Student: The target is MshA, an MSHA biogenesis protein from Vibrio.

Target sequence: SLQGLKGAMQGAAGIVYGKAAIDGKDSISDRSATINLGSNNVVKLMNGYPQGNEDGIAKAVSGLEDDWSAVSGSGGTNATSISYSFKGYTSATTEKCSVSYTMVASASEPTIIVNKCN

Starting minibinder: SELERLAREFEGENPDFARLVRIVFEGVRSGEISPEEAEEVLRALRSMAKANGEEAERIVEVLEREVAQ

Here is the predicted structure of the unmutated complex.
Amino acid sequence: SLQGLKGAMQGAAGIVYGKAAIDGKDSISDRSATINLGSNNVVKLMNGYPQGNEDGIAKAVSGLEDDWSAVSGSGGTNATSISYSFKGYTSATTEKCSVSYTMVASASEPTIIVNKCN
Amino acid sequence: SELERLAREFEGENPDFARLVRIVFEGVRSGEISPEEAEEVLRALRSMAKANGEEAERIVEVLEREVAQ
């Protein structure tokens, strides 16, 4: 469900932040910081949280791309925001029926937005 | 301000969207968000706003105007 994906993102982001804080990377906002979650699963950070892109939140959530697809036009290298919808939804080109993960340099935590189907 | 009023009225529909609008406004005004990041996040907000109705689209229009000042 959309709320389920939001919850998964919240949980994964918290785990990443905890590890980043231990590594002293929770205050780096120049997009240079990364952590390795194991098995070469490298996550790019913003203020200790996953970046809002394929190299950040997408790497932090196990199996994300098994059931979800990035909305066309969202994400990208160094992007601040990325949105996911169910695989196979016709809304793959719009934000409808999606969850948007955004982490800007001024934020102390990410903002995760559920975009309703209707 | 018009932005604060609109965001407050929209909180019942999508409080996370309203919160992000306020974060972006304050980040741009404080200089913590670069012009380049502001462009990226405003583009994302416009896209999300299309999925969240005319009120959300109006909020983003006002935000864009306020940050351009």

Tutor: All structures and binding outcomes here are computational predictions, and none has been measured.

Student: The first round makes two edits to the binder, Arg19→Lys and Ser47→Asn. How would you characterise their effect on binding?

Tutor: Favourable: predicted binding improves. In helix 2, Arg19 only grazes the target's Thr111, whereas Lys19 forms a salt bridge with its Glu109. In helix 3, Asn47 gives up the hydrogen bond that Ser47 makes to the target's Glu95. The new charge pair is a plausible source of the gain, but the edits arrive together, so neither can claim it. Both carry forward in the new parent, our best design so far.

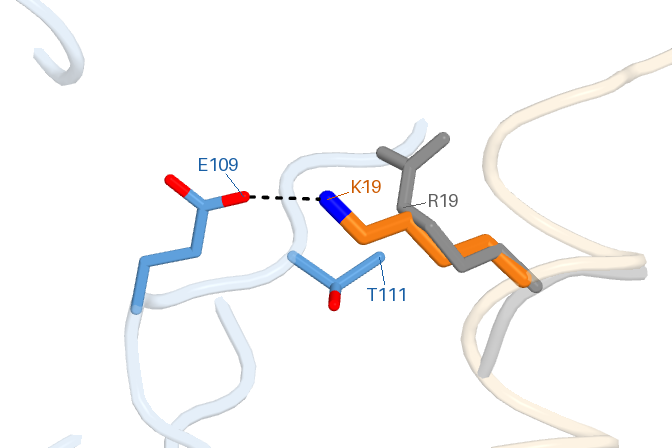
Arg19→Lys near Glu109 and Thr111, with the old side chain in gray, the new one in orange and target residues in blue. Throughout, dashed lines are the polar contacts of just the one model drawn; only those that persist from model to model count as bonds in the text.

Student: Consider Ala44→His. Does it raise, lower or preserve binding?

Tutor: It lowers predicted binding. Ala44, in helix 3, lightly brushes the target's Ser81. Histidine rests against Ser74 and Ser81 and hydrogen-bonds to the backbone of Gly73. Those added contacts don't explain the decline, though fitting a bulky polar ring here may carry a cost. The parent keeps alanine.

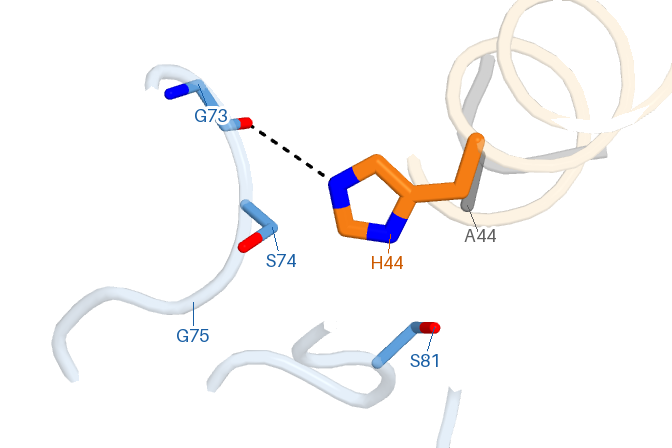
Ala44→His beside the target's Gly73, Ser74 and Ser81.

Student: Is complex formation favoured or disfavoured by Glu40→Tyr?

Tutor: Strongly disfavoured, in the prediction. Glu40, in helix 3, lies against Ala79 in a target loop. Tyrosine loses that contact and hardly reaches Thr80. A large aromatic ring seems a poor substitute for a carboxylate beside this loop, and the edit is dropped.

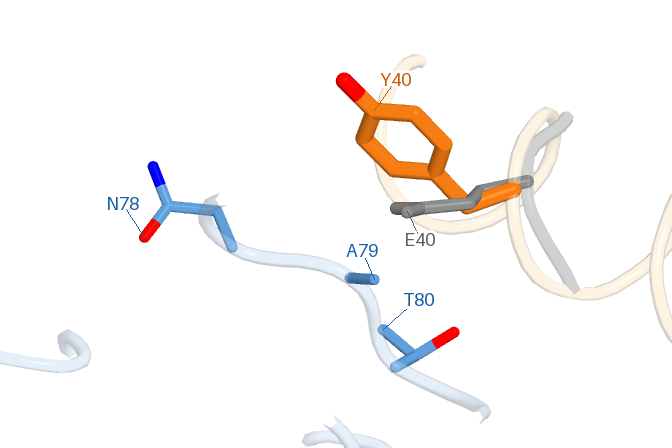
Glu40→Tyr beside the target's Asn78, Ala79 and Thr80.

Student: What is the effect of Ile33→Gln?

Tutor: Unfavourable: modelled binding suffers. Ile33, in the loop between helices 2 and 3, nestles against the target's Val104 and Ser106. Glutamine hydrogen-bonds to Ser106 but leaves Val104. Elsewhere, the binder's Glu40 gains a hydrogen bond to the target's Thr80, and its Asp16 meets Ile112. These gains apparently cannot repay the lost hydrophobic contact, so isoleucine stays.

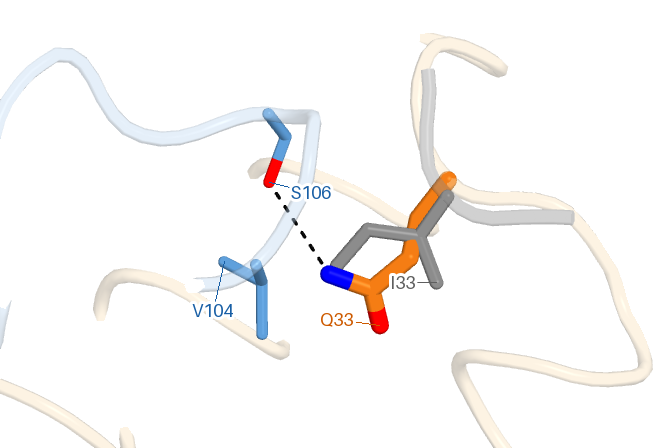
Ile33→Gln next to the target's Val104 and Ser106.

Student: Take Met48→Thr. Does binding rise, fall or hold?

Tutor: It is predicted to fall sharply. Met48 reaches from helix 3 to Ser100 and Ile113 on the target's strands. Threonine still touches Ile113 and adds a hydrogen bond to Glu95, but loses Ser100. The same side gains appear at the binder's Asp16 and Glu40. A short, branched residue probably cannot fill the space as flexible methionine does. The parent is unchanged.

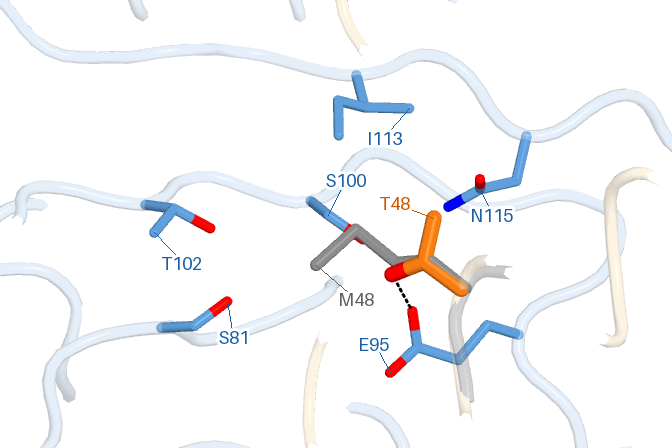
Met48→Thr among the target's Glu95, Ser100 and Ile113.

Student: Do Leu20→Ile and Gly27→Leu together favour or disfavour the complex?

Tutor: They heavily disfavour it, and no reliable bound arrangement is predicted. Both sit in helix 2. In the parent, Leu20 covers the target's Thr102, Thr111 and Ile113, while Gly27 just skims Ser106. Isoleucine branches closer to the backbone, and leucine adds bulk where there was no side chain. Either could upset the fit, and neither is kept.

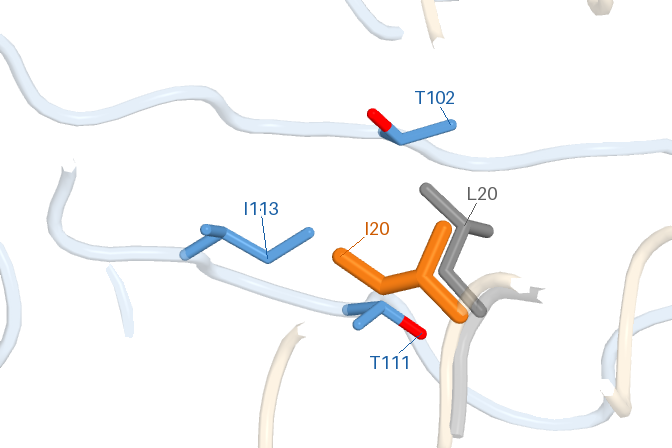
Leu20→Ile, overlaid on the parent's pose, with the target's Thr102, Thr111 and Ile113.

Student: How would you describe the effect of Glu40→Arg?

Tutor: Very unfavourable: predicted binding suffers badly, with no trustworthy pose to inspect. Arginine replaces the glutamate beside the target's Ala79 with a longer, positive side chain. The target's Arg31 is nearby, so repulsion is possible, but tyrosine also does badly here without a charge, and size may be the shared problem. Glu40 remains.

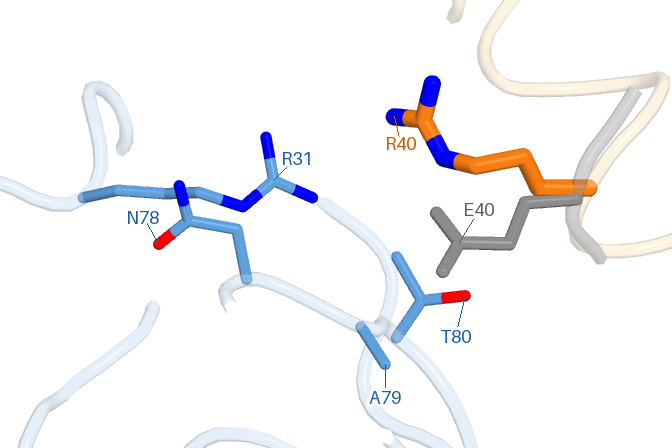
Glu40→Arg, superimposed on the parent's pose, near the target's Arg31, Ala79 and Thr80.

Student: Consider Asp16→Ala. Is binding raised, lowered or preserved?

Tutor: Greatly lowered, by the computation, which cannot place the binder with confidence. In the parent, Asp16 in helix 2 forms a salt bridge with the target's Lys6 and leans on Ile113. Alanine has no charge and less reach. Since this is a lone edit, it suggests that the aspartate is an important anchor, and the parent retains it.

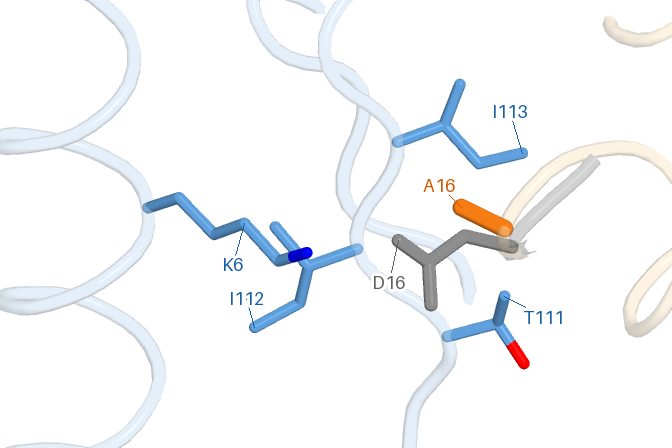
Asp16→Ala, placed on the parent's pose, with the target's Lys6 and Ile113.

Student: Is complex formation helped or hindered by Phe17→His with Met48→Leu?

Tutor: Severely hindered in the model, leaving no dependable pose. The parent's Phe17, in helix 2, and Met48 both press on the target's Ile113. Histidine makes that setting more polar, while leucine stays hydrophobic but is shorter and branched. Disturbed packing around Ile113 is a reasonable guess, although the blame cannot be divided. Both edits are discarded.

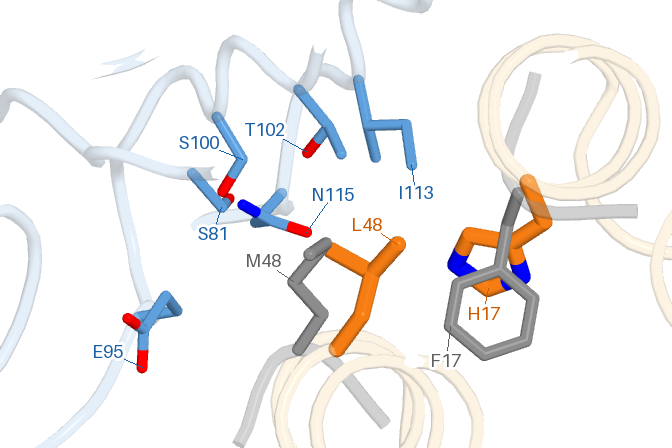
Met48→Leu and Phe17→His, overlaid on the parent's pose, around the target's Ser100 and Ile113.

Student: Characterise the effect of Glu40→Thr with Ala51→Tyr.

Tutor: Strongly unfavourable for predicted binding, and the docking is too uncertain to read. Ala51, in helix 3, sits against the target's Glu95 and Lys96, where a tyrosine may not fit. Threonine at binder position 40 removes the negative charge beside the target's Ala79. Either change could be responsible, and the parent takes neither.

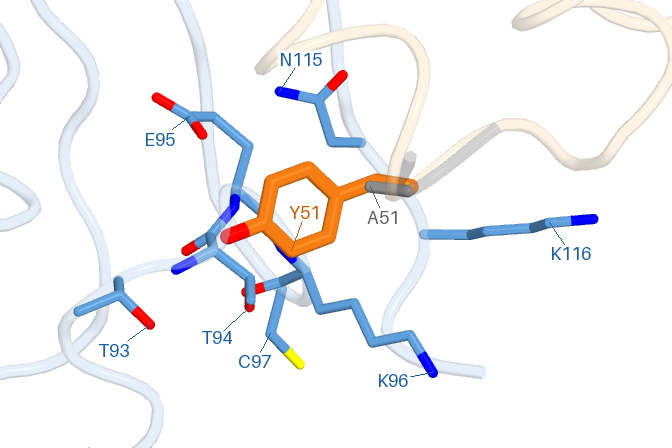
Ala51→Tyr, set on the parent's pose, by the target's Glu95 and Lys96.

Student: What about Glu40→Asp? Does it raise, lower or preserve binding?

Tutor: It raises predicted binding. Aspartate keeps the charge on a side chain one carbon shorter. In place of the contact with the target's Ala79, it settles against Thr80 and hydrogen-bonds to both its backbone and its side chain. Other contacts appear too: the binder's Val41 meets Thr80, Asn47 rests on Glu95, and the backbone of Ile23 bonds to Ser106. A short carboxylate seems to match this loop, consistent with the poor showing of tyrosine and arginine. This becomes the parent.

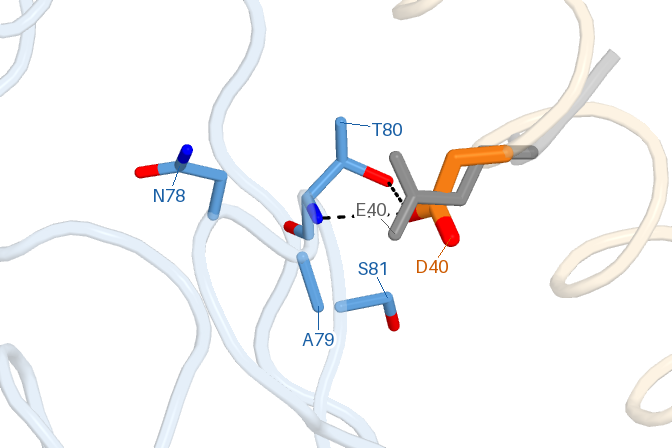
Glu40→Asp beside the target's Ala79 and Thr80.

Student: Is the complex favoured or disfavoured by Glu32→Asn?

Tutor: Neither; predicted formation is essentially unaffected. Both residues lie against the target's Ser106 from the binder's loop, so the charge at this position appears dispensable. The backbone hydrogen bond from the binder's Ile23 to Ser106 disappears at little apparent cost. With no clear gain, the parent keeps Glu32.

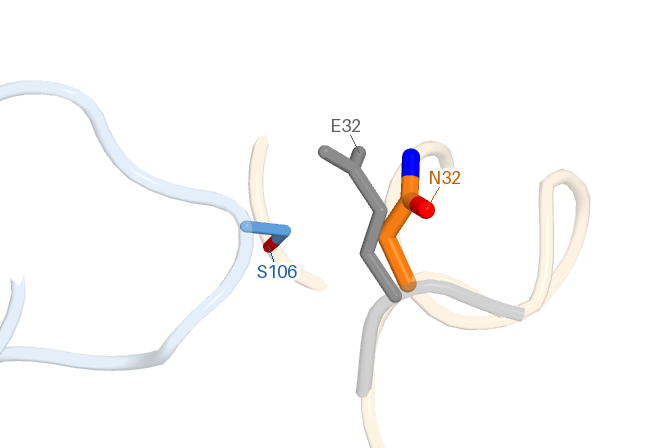
Glu32→Asn next to the target's Ser106.

Student: What effect do Leu20→Phe and Ile23→Val have together?

Tutor: A very unfavourable one: computed binding drops steeply. Phe20 keeps leucine's target partners and adds Val104. Val23, also in helix 2, loses isoleucine's packing on Ala107 and the backbone bond to Ser106, leaving only glancing contacts. Meanwhile, the binder's Phe17 comes off Ile113, and Asp40 and Val41 stop packing against Thr80. The larger ring may wedge the surfaces apart, or the smaller valine may leave a gap. The pair is set aside.

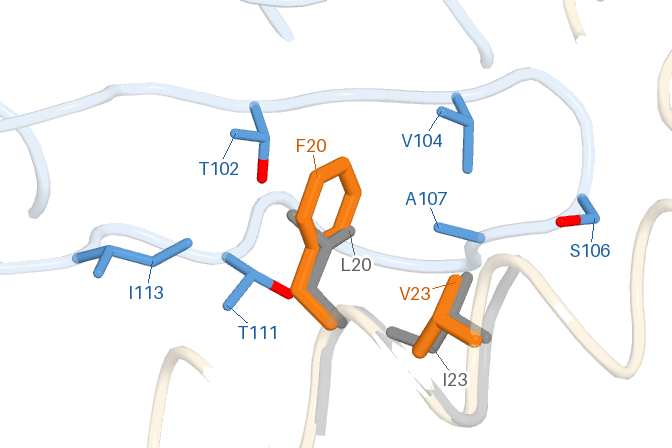
Leu20→Phe and Ile23→Val facing the target's Thr102, Val104, Ser106, Ala107, Thr111 and Ile113.

Student: Consider Val41→Lys with Asn47→Ser. Does binding go up, go down or stay level?

Tutor: It is expected to go far down, and no convincing pose emerges. In the parent, Val41 in helix 3 fits against the target's Thr80 and Val104, and Asn47 against Glu95. Serine merely restores the starting residue, which is compatible with a bound pose there. That makes a charged lysine on a hydrophobic contact the likelier culprit, though it isn't tested alone. Neither edit carries forward.

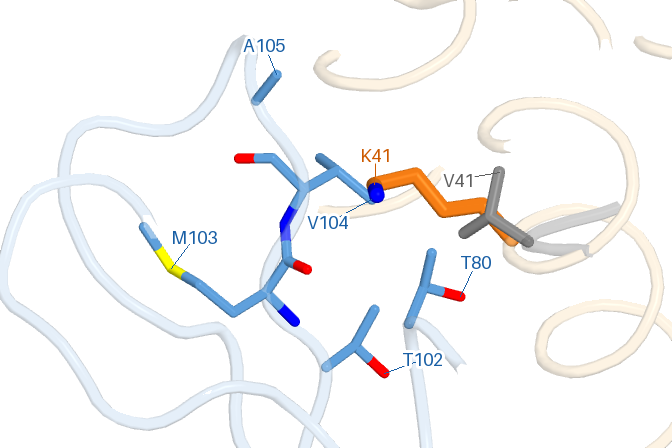
Val41→Lys, superimposed on the parent's pose, with the target's Thr80 and Val104.

Student: Do Glu32→Tyr and Ala51→Glu favour or disfavour complex formation?

Tutor: They are predicted to disfavour it strongly, with no credible placement of the binder. Tyrosine brings a large ring to the position beside the target's Ser106. Glutamate puts a negative charge where alanine touches the target's Glu95 and Lys96, inviting repulsion from one and attraction to the other. Both variants that enlarge Ala51 fare badly, hinting at limited room, but each includes another edit. The parent stands.

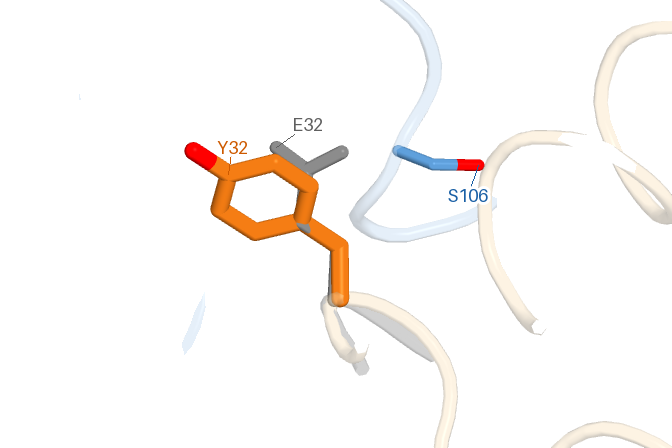
Glu32→Tyr, overlaid on the parent's pose, near the target's Ser106.

Student: How would you characterise Gly27→Asp with Glu32→Ile?

Tutor: Highly unfavourable: modelled binding weakens greatly. Asp27 gains a hydrogen bond to the target's Ser106, and Ile32 maintains glutamate's contact with that serine. However, the binder's Ile23 loses its hold on Ser106 and Ala107, and Ile33 leaves Val104. A side chain at position 27 may push the target's loop away, which would fit the earlier leucine variant, but neither is isolated. These edits are dropped.

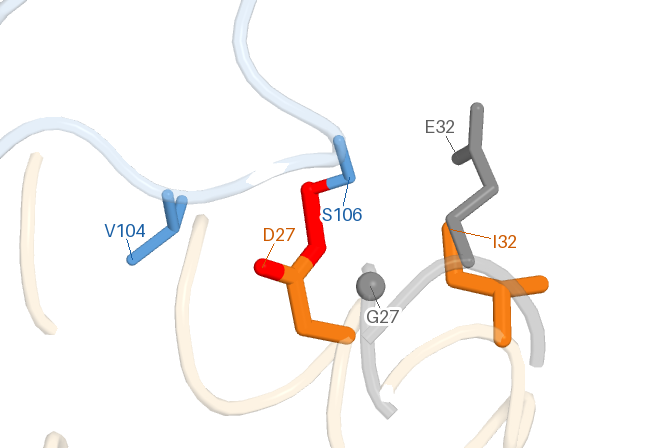
Gly27→Asp and Glu32→Ile near the target's Val104 and Ser106.

Student: Which design comes out best overall?

Tutor: The one carrying Arg19→Lys, Glu40→Asp and Ser47→Asn. Its predicted binding is far better than that of the starting design, and its interface is modelled with confidence.

Final sequence: SELERLAREFEGENPDFAKLVRIVFEGVRSGEISPEEAEDVLRALRNMAKANGEEAERIVEVLEREVAQ

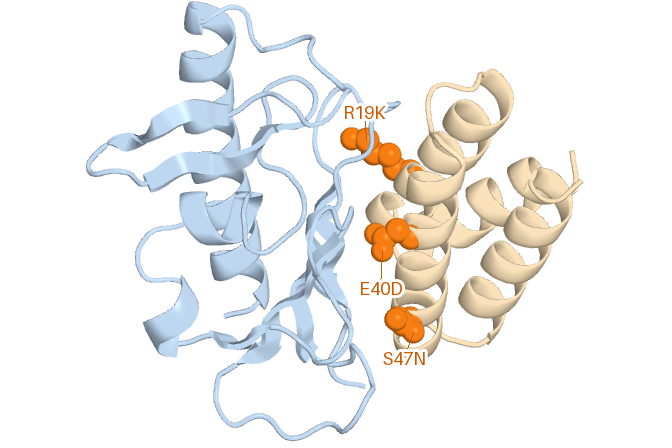
The whole final complex, with the target in pale blue, the binder in pale orange and the side chains that differ from the start as orange spheres.

Student: What does this target want from a binder?

Tutor: The predictions favour a closely fitted hydrophobic centre. The binder's Phe17, Leu20 and Met48 gather on the target's Ile113, while Ile33 and Val41 cover Val104 and Ile23 meets Ala107. Single edits support Met48 and Ile33; evidence for the others comes from paired edits.

Around that centre, they favour well-placed charges and hydrogen bonds: the binder's Asp16 opposite the target's Lys6, Lys19 opposite Glu109, and a short acidic Asp40 at Thr80. The binder's Asn14, Glu37, Arg43 and Asn52 also make polar contacts, but no edit tests them. Position 32 accepts glutamate or asparagine.

The predictions argue against tyrosine or arginine at binder position 40, histidine at 44 and, less certainly, added bulk at 27 and 51. They also discourage trading hydrophobic packing for a hydrogen bond, an exchange that lowers predicted binding at both 33 and 48.